# Side-chain swaps in a nanobody against an ABM domain protein

The target was an ABM domain-containing protein from Alphaproteobacteria, possibly one domain of a longer chain. The site was a mostly helical surface where hydrophobic side chains lay among polar and acidic ones.

Target sequence: MYFCLSKVEFESKKSMEVLSSYSDTLAKEKGDELGILMRYRVDISENTGIVVFIYENKKDFEKHYNESIKESIDMLKTQGHWIQLNHGDIKSFTVNNNKIKLDFIDQ

Starting nanobody: EVQLVESGGGLVQAGGSLRLSCVASGINLVLLAIAWYRQPPGNERDWVATIAFKFPKYADSVKGRFTVSRDNAKNTLYLQMNSLEPEDTATYYCWDEIKDIWGQGTLVTVSS

Predicted complex (target, then binder):
């Protein structure tokens, strides 16, 4: 499995609200086409958020990066947002609880 | 100051095509989340389509007939309208959702 983390410092609270909403909708509607196995988003402040993507393999990440993420990063930077991308192979993965629900995926 | 100007409206027969343009003016402008709305005569504005980054979404009433696209080098959003119907008659507006800026609109009239 392959991991990608995107941290974004948005130029404004409004831009964070609007762009995150569209990003959430895209993952719900097109996540399978983009090769995304799992995604979650964390708001750490009014203008800063983190999105985590998990893929089956690095090739699925590279497809998603080249088809979408790269251009989105460039557009964000042009508008004064700060963004950092980190990615790598998942070497360890543990689930200790079976209470994980699909509600986030279906919303 | 940012301004949006629509153009490309006009009179067209049912089944015809039109391409609308929305040109943004301002310093260092990139259209991150921008939409087309339309206002039929005597009615409220209805959502038509949105593009956020490169990902379009469409209202059910126009899906398959209308295509939104953008040219970032020209700060321009396009709405290609095909298979036009009399019900598509409206003033079409573009809207920058983040900046909350509306254009002045362009009239599209589809005759039967």
């Amino acid at each position: 499995m392959y991991f990608c983390l995107s941290k974004v410092e948005f130029e404004s609270k409004k831009s964070m609200e609007v762009l995150s909403s569209y990003s959430d909708t895209l993952a719900k509607e097109k996540g399978d086409e983009l090769g995304i196995l799992m995604r979650y988003r964390v708001d750490i402040s009014e203008n800063t958020g983190i999105v985590v993507f998990i893929y089956e393999n690095k090739k699925d990440f590279e497809k998603h990066y080249n088809e979408s993420i790269k251009e989105s990063i460039d557009m964000l930077k042009t508008q004064g947002h700060w963004i950092q991308l980190n990615h790598g192979d998942i070497k360890s993965f543990t689930v200790n609880n079976n209470k994980i629900k699909l509600d986030f995926i279906d919303q | 100051e940012v301004q949006l100007v629509e153009s490309g409206g006009g009179l067209v027969q049912a089944g015809g095509s039109l391409r609308l343009s929305c040109v943004a003016s301002g310093i260092n402008l990139v259209l991150l989340a921008i939409a087309w709305y339309r206002q039929p005569p005597g009615n409220e504005r209805d959502w038509v389509a949105t593009i956020a980054f490169k990902f379009p979404k469409y209202a059910d009433s126009v899906k398959g007939r209308f295509t939104v696209s953008r040219d970032n080098a020209k700060n321009t959003l396009y709405l290609q309208m095909n298979s036009l119907e009399p019900e598509d008659t409206a003033t079409y507006y573009c809207w920058d959702e983040i900046k909350d800026i509306w254009g002045q609109g362009t009239l599209v009239t589809v005759s039967s």

Residues are numbered sequentially along each chain, not by an antibody scheme. All structures and changes in binding described here were computed predictions, not measurements.

In the starting model, the binder's CDR1 lay against target Met75 and Gln79, with binder Leu32 also reaching target Leu19. In CDR2, Phe53 met target Leu19, Ser72, Met75 and Leu76, while binder Lys54 and Lys57 paired with target Glu71 and Glu29. CDR3 placed Glu97 and Ile98 along the helix bearing target Val18 and Tyr22. Each trial began from the best design so far, the incumbent, and was compared with it.

## Trial 1: T50W/E97I

Predicted binding was greatly reduced by T50W/E97I. Binder Thr50 and Glu97 had both rested against target Tyr22, the glutamate also hydrogen bonding to it. Added bulk or the missing polar group may have disrupted this patch, but the variant could not be placed reliably on the target. The starting design remained the incumbent.

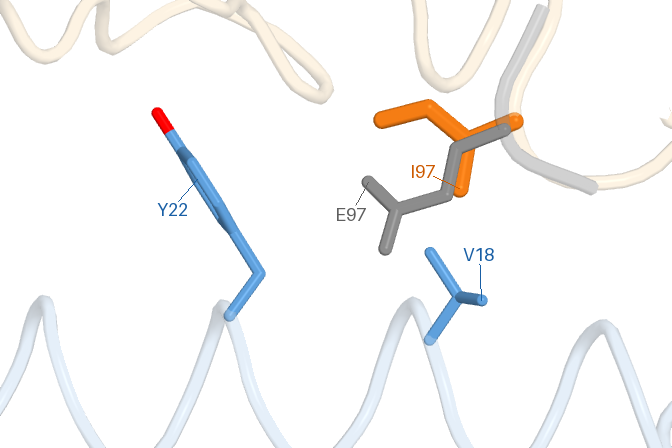
E97I beside target Val18 and Tyr22, with the old side chain gray, the new one orange and target residues blue. Each close-up shows one of several predicted models, with close polar atoms joined by dashes; the discussion ignores those that don't recur across predictions.

## Trial 2: L29V/V30I/L32Y

With L29V/V30I/L32Y, predicted binding was essentially unchanged. Binder residue 29 stayed peripheral, Ile30 gave up most of valine's packing, and Tyr32 kept target Leu19 and Gln79 but lost Met75. The contacts did not explain why this sparser CDR1 interface cost so little. The swaps were not kept.

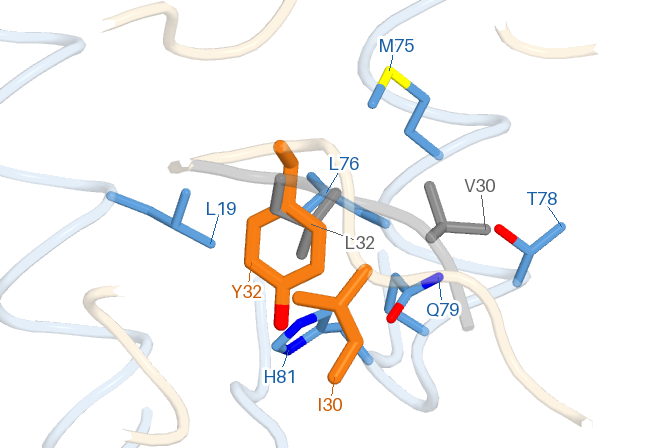
L32Y and V30I with target Leu19, Met75, Leu76, Thr78 and Gln79.

## Trial 3: F55H/K99L

F55H/K99L ranked about level with the incumbent, which stayed. Binder His55 preserved phenylalanine's contact with target Leu26 and hydrogen bonded to target Ser68, suggesting that a polar ring was acceptable here. In CDR3, Leu99 lost lysine's glancing contact with target Gln79.

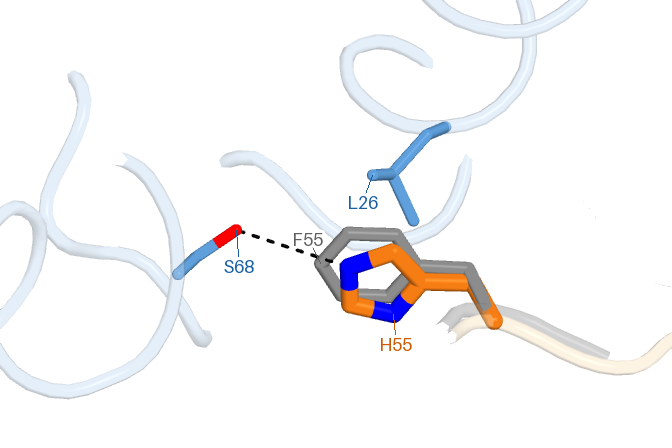
F55H with target Leu26 and Ser68.

## Trial 4: L29Q/F55Y

Predicted affinity was higher for L29Q/F55Y, which became the incumbent. Binder Tyr55 retained the ring's packing against target Leu26 and Ser68 and added a hydrogen bond to the serine, although binder Lys54 lost its salt bridge to target Glu71. Binder Gln29, like leucine, only grazed target Gln79. Either the new bond or a more polar edge could have contributed.

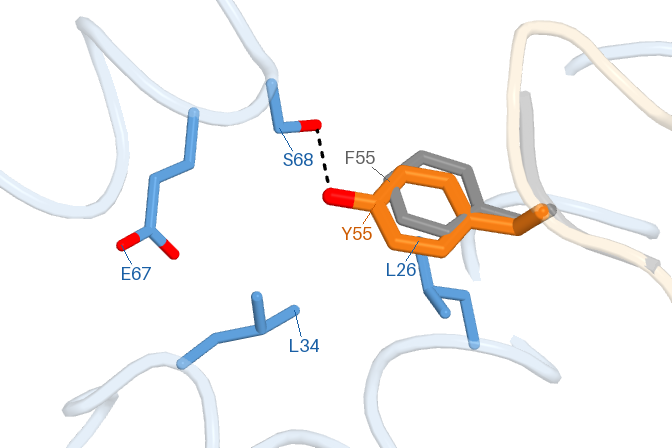
F55Y with target Leu26, Leu34, Glu67 and Ser68.

## Trial 5: L32Y/F53Y

The pair L32Y/F53Y ranked lower and was dropped. Binder Tyr32 lost leucine's contact with target Gln79. Binder Tyr53 hydrogen bonded to the backbone of target Leu19 and reached Ser23, but left Met75 and Leu76. Binder Val30 and Arg70 also came off target Met75, so the new bond may not have repaid the lost packing.

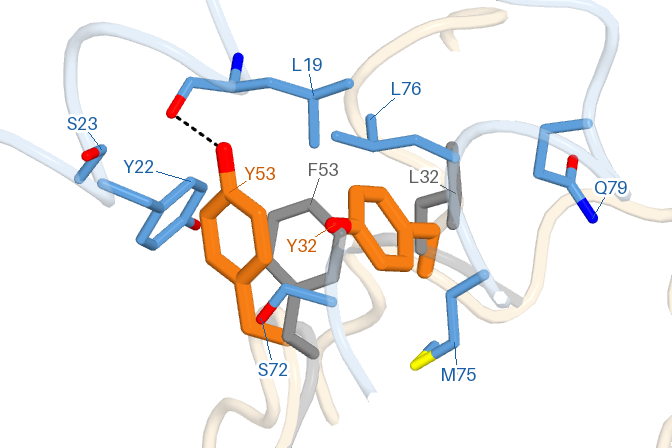
L32Y and F53Y with target Leu19, Ser23, Ser72, Met75, Leu76 and Gln79.

## Trial 6: L32V/Y55R

L32V/Y55R was expected to hurt binding, and the incumbent stood. Binder Val32 kept leucine's partners with a shorter side chain. Binder Arg55 lost the hydrogen bond to target Ser68 and brought its positive charge close to target Lys30. That repulsion was a plausible cost, despite a restored salt bridge from binder Lys54 to target Glu71.

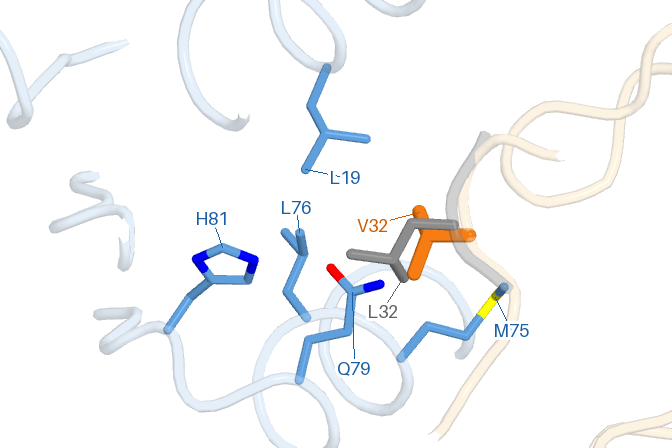
L32V with target Leu19, Met75, Leu76, Gln79 and His81.

## Trial 7: N28H/L31T/T50N

The predicted effect of N28H/L31T/T50N was positive, and all three swaps were carried forward. The backbone hydrogen bond to target Gln79 passed from binder residue 28 to Val30, which shed its packing, while binder Leu32 gained target Leu76. Binder Thr31 stayed marginal, and Asn50 touched target Tyr22 more lightly than threonine had. CDR1 may have settled more favorably, though no single swap could be credited.

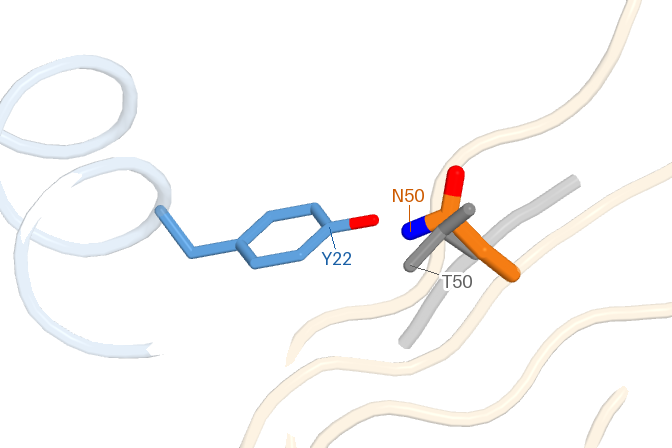
T50N beside target Tyr22.

## Trial 8: L32F/K54R/E97I

L32F/K54R/E97I ranked far lower and was discarded. In the incumbent, binder Leu32 had nestled among target Leu19, Met75 and Leu76, binder Lys54 had engaged target Glu67 and Glu71, and binder Glu97 had bonded to target Tyr22. As in the earlier trial containing E97I, no dependable binding geometry emerged, leaving the cause unresolved.

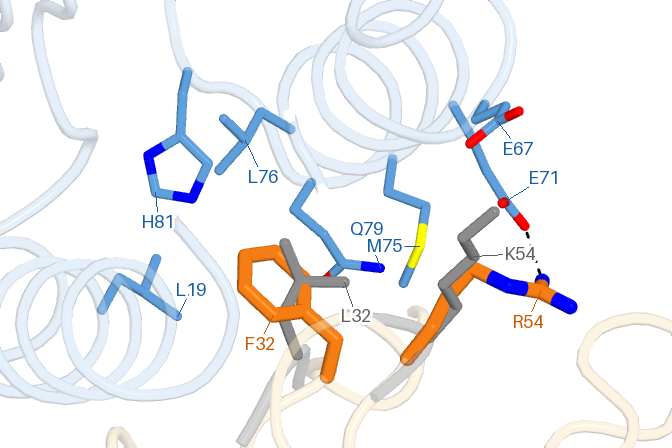
L32F and K54R with target Leu19, Glu67, Glu71, Met75, Leu76 and Gln79.

## Trial 9: F53L/I98L

Predicted affinity was much lower with F53L/I98L, so neither swap was kept. Binder Leu53 held target Met75 and Leu76 but no longer spanned to Leu19 and Ser72. Binder Leu98 also lost target Leu19. Both replacements were hydrophobic, which suggested that reach and shape mattered in covering this patch.

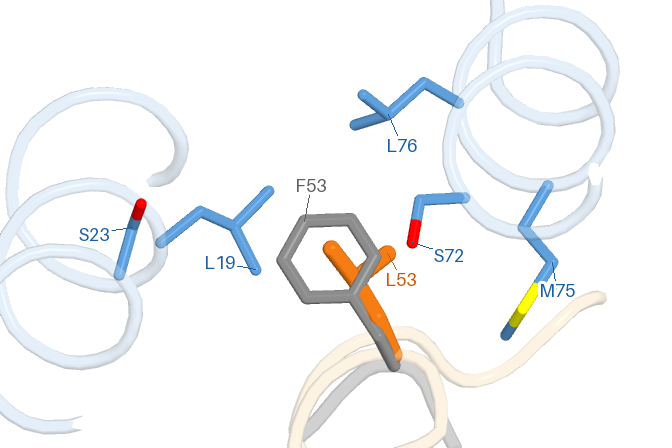
F53L with target Leu19, Ser23, Ser72, Met75 and Leu76.

## Trial 10: L32K/K54R/K57Y

L32K/K54R/K57Y had a strongly negative predicted effect and was set aside. It put a charge at binder position 32, which had faced hydrophobic residues, enlarged the side chain paired with target Glu71, and removed the charge paired with target Glu29. Any of these could have mattered, but the modelled complex was too uncertain to interpret.

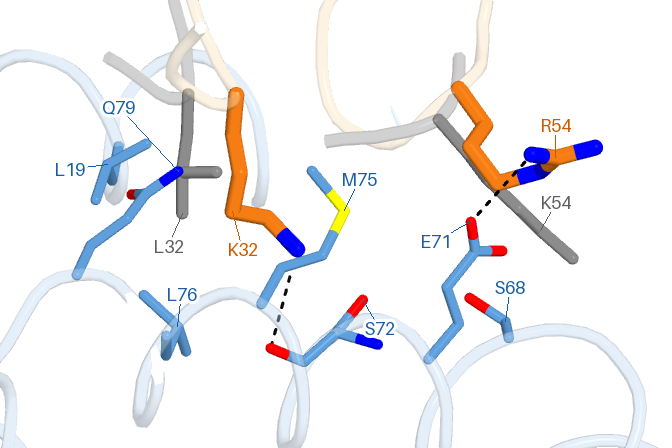
L32K and K54R with target Leu19, Glu71, Met75, Leu76 and Gln79.

## Trial 11: L32W/F53T

After L32W/F53T, predicted binding was sharply reduced, and the incumbent was retained. Binder Trp32 left target Leu19, Leu76 and Gln79 for Glu71 and Ser72, while binder Thr53 traded phenylalanine's partners for target Tyr22 and Leu26. Binder Tyr55 also lost its hydrogen bond. A large ring in CDR1 apparently could not replace the one removed from CDR2.

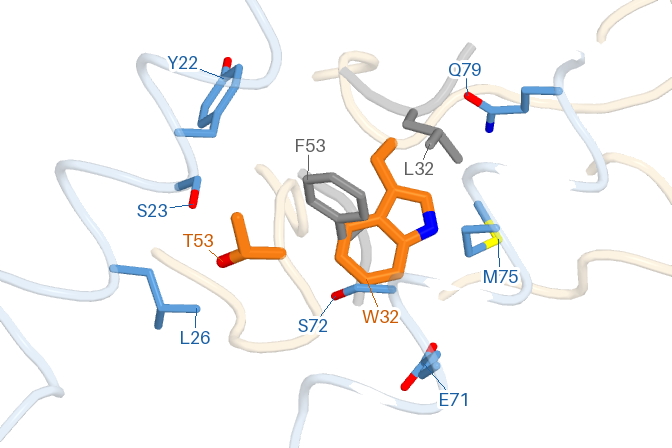
L32W and F53T with target Tyr22, Leu26, Glu71, Ser72 and Met75.

## Trial 12: F53Y/K54Q

F53Y/K54Q improved predicted binding and became the incumbent. Binder Tyr53 kept all of phenylalanine's partners, as it had not when paired with Tyr32, so its fit seemed to depend on its surroundings. Binder Gln54 gave up the salt bridge to target Glu71 and the bond to the Glu67 backbone, hydrogen bonding instead to target Ser72 and the Ser68 backbone. A neutral amide, able to donate and accept hydrogen bonds, may have suited these serines.

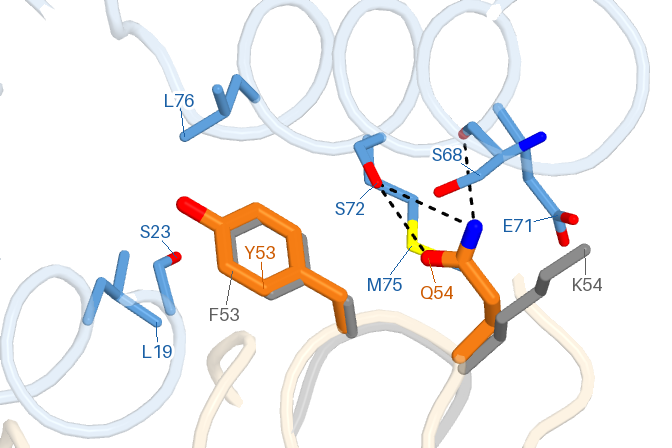
F53Y and K54Q with target Leu19, Ser68, Glu71, Ser72, Met75 and Leu76.

## Trial 13: Q29F/Y53F

Q29F/Y53F was expected to hurt binding considerably and was not adopted. Binder Phe29 pressed against target Thr78 and Gln79, which glutamine had only brushed, and binder Phe53 kept tyrosine's partners. These contacts did not account for the decline.

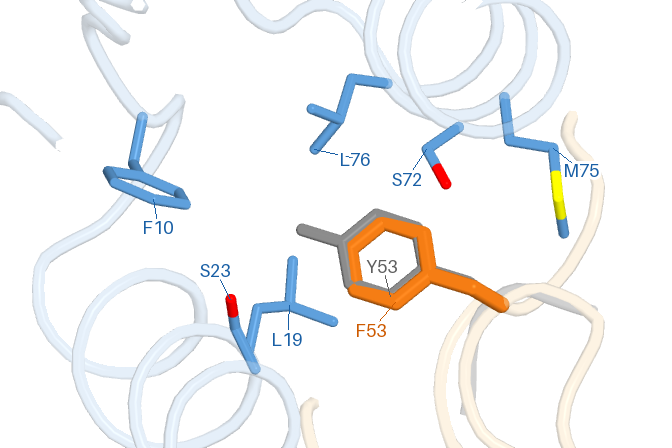
Y53F with target Phe10, Leu19, Ser72, Met75 and Leu76.

## Trial 14: Y53F/Y55F

Y53F/Y55F left predicted binding about the same, and the incumbent kept its tyrosines. Binder Phe53 lost target Met75, and binder Phe55 lost the bond to target Ser68 while staying on Leu26. The rings therefore seemed more important than their hydroxyls. This also cast suspicion on Q29F in the preceding trial, without isolating it.

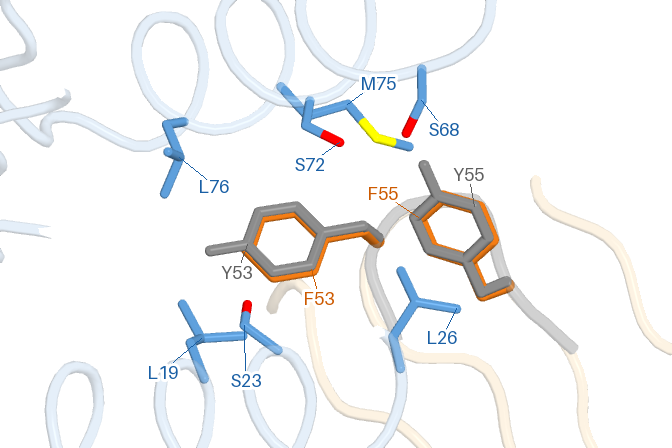
Y53F and Y55F with target Leu19, Leu26, Ser68, Ser72, Met75 and Leu76.

## Trial 15: L32I/N50Y/I98V

The combination L32I/N50Y/I98V ranked much lower and was rejected. Binder Ile32 and Val98 kept their packing partners, but residue 32 lost a backbone hydrogen bond that the incumbent made to target Gln79. Binder Tyr50 leaned on target Tyr22, while binder Tyr53 lost target Leu19. Although CDR1 gained contacts elsewhere, altered branching or extra bulk may have disturbed the central fit.

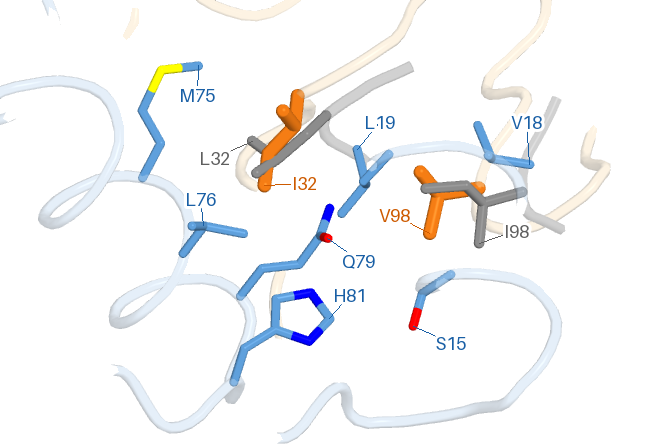
L32I and I98V with target Ser15, Val18, Leu19, Met75, Leu76 and Gln79.

## Trial 16: Q29E/L32V

For Q29E/L32V, predicted affinity was far lower, and the incumbent held. Binder Val32 lost target Leu76 and the backbone bond to target Gln79, consistent with valine being too short. Binder Glu29 only skimmed target Thr78, though a cost from its new charge could not be excluded.

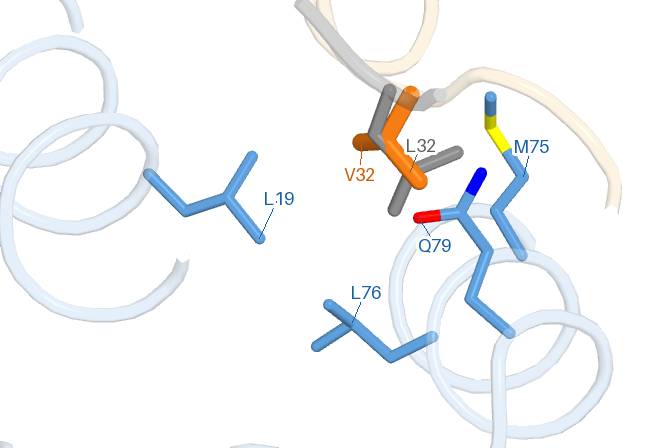
L32V with target Leu19, Met75, Leu76 and Gln79.

## The resulting design: N28H/L29Q/L31T/T50N/F53Y/K54Q/F55Y

The best design came from trial 12 and included the swaps of trials 4 and 7. It ranked far higher than the start, and its interface was predicted with moderate confidence.

Final nanobody: EVQLVESGGGLVQAGGSLRLSCVASGIHQVTLAIAWYRQPPGNERDWVANIAYQYPKYADSVKGRFTVSRDNAKNTLYLQMNSLEPEDTATYYCWDEIKDIWGQGTLVTVSS

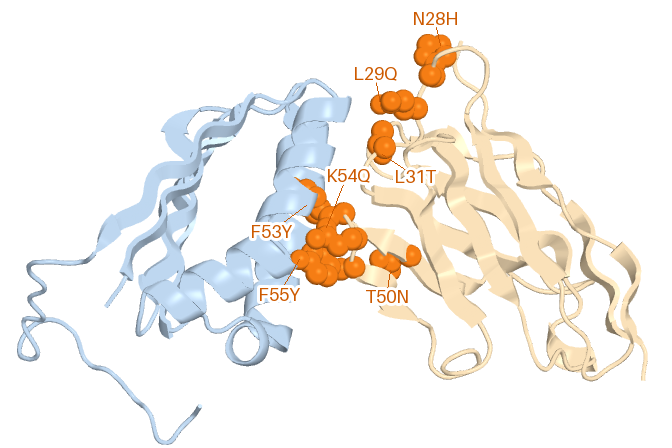
The whole final complex, with the target pale blue, the binder pale orange and side chains that differ from the start as orange spheres.

## What this target wants from a binder

The predictions favored close coverage of target Leu19, Met75 and Leu76 by leucine at binder position 32 and tyrosine or phenylalanine at 53. Beside this core, they favored an uncharged ring at binder position 55 against target Leu26, and glutamine at binder position 54 near target Ser68 and Ser72. Every incumbent also kept binder Glu97 bonded to target Tyr22, binder Ile98 against target Val18 and Leu19, binder Lys57 paired with target Glu29, and a CDR1 backbone bond to target Gln79.

The predictions disfavored binders with a non-aromatic residue at 53, arginine at 54 or 55, a bulky ring at 50, phenylalanine or glutamate at 29, or the replacements tried at 57, 97 and 98. No variant lacking binder Leu32 ranked higher. Because swaps always came in groups, these preferences remained inferences, but together they favored preserving the shape of the hydrophobic core and placing neutral polar side chains around its rim.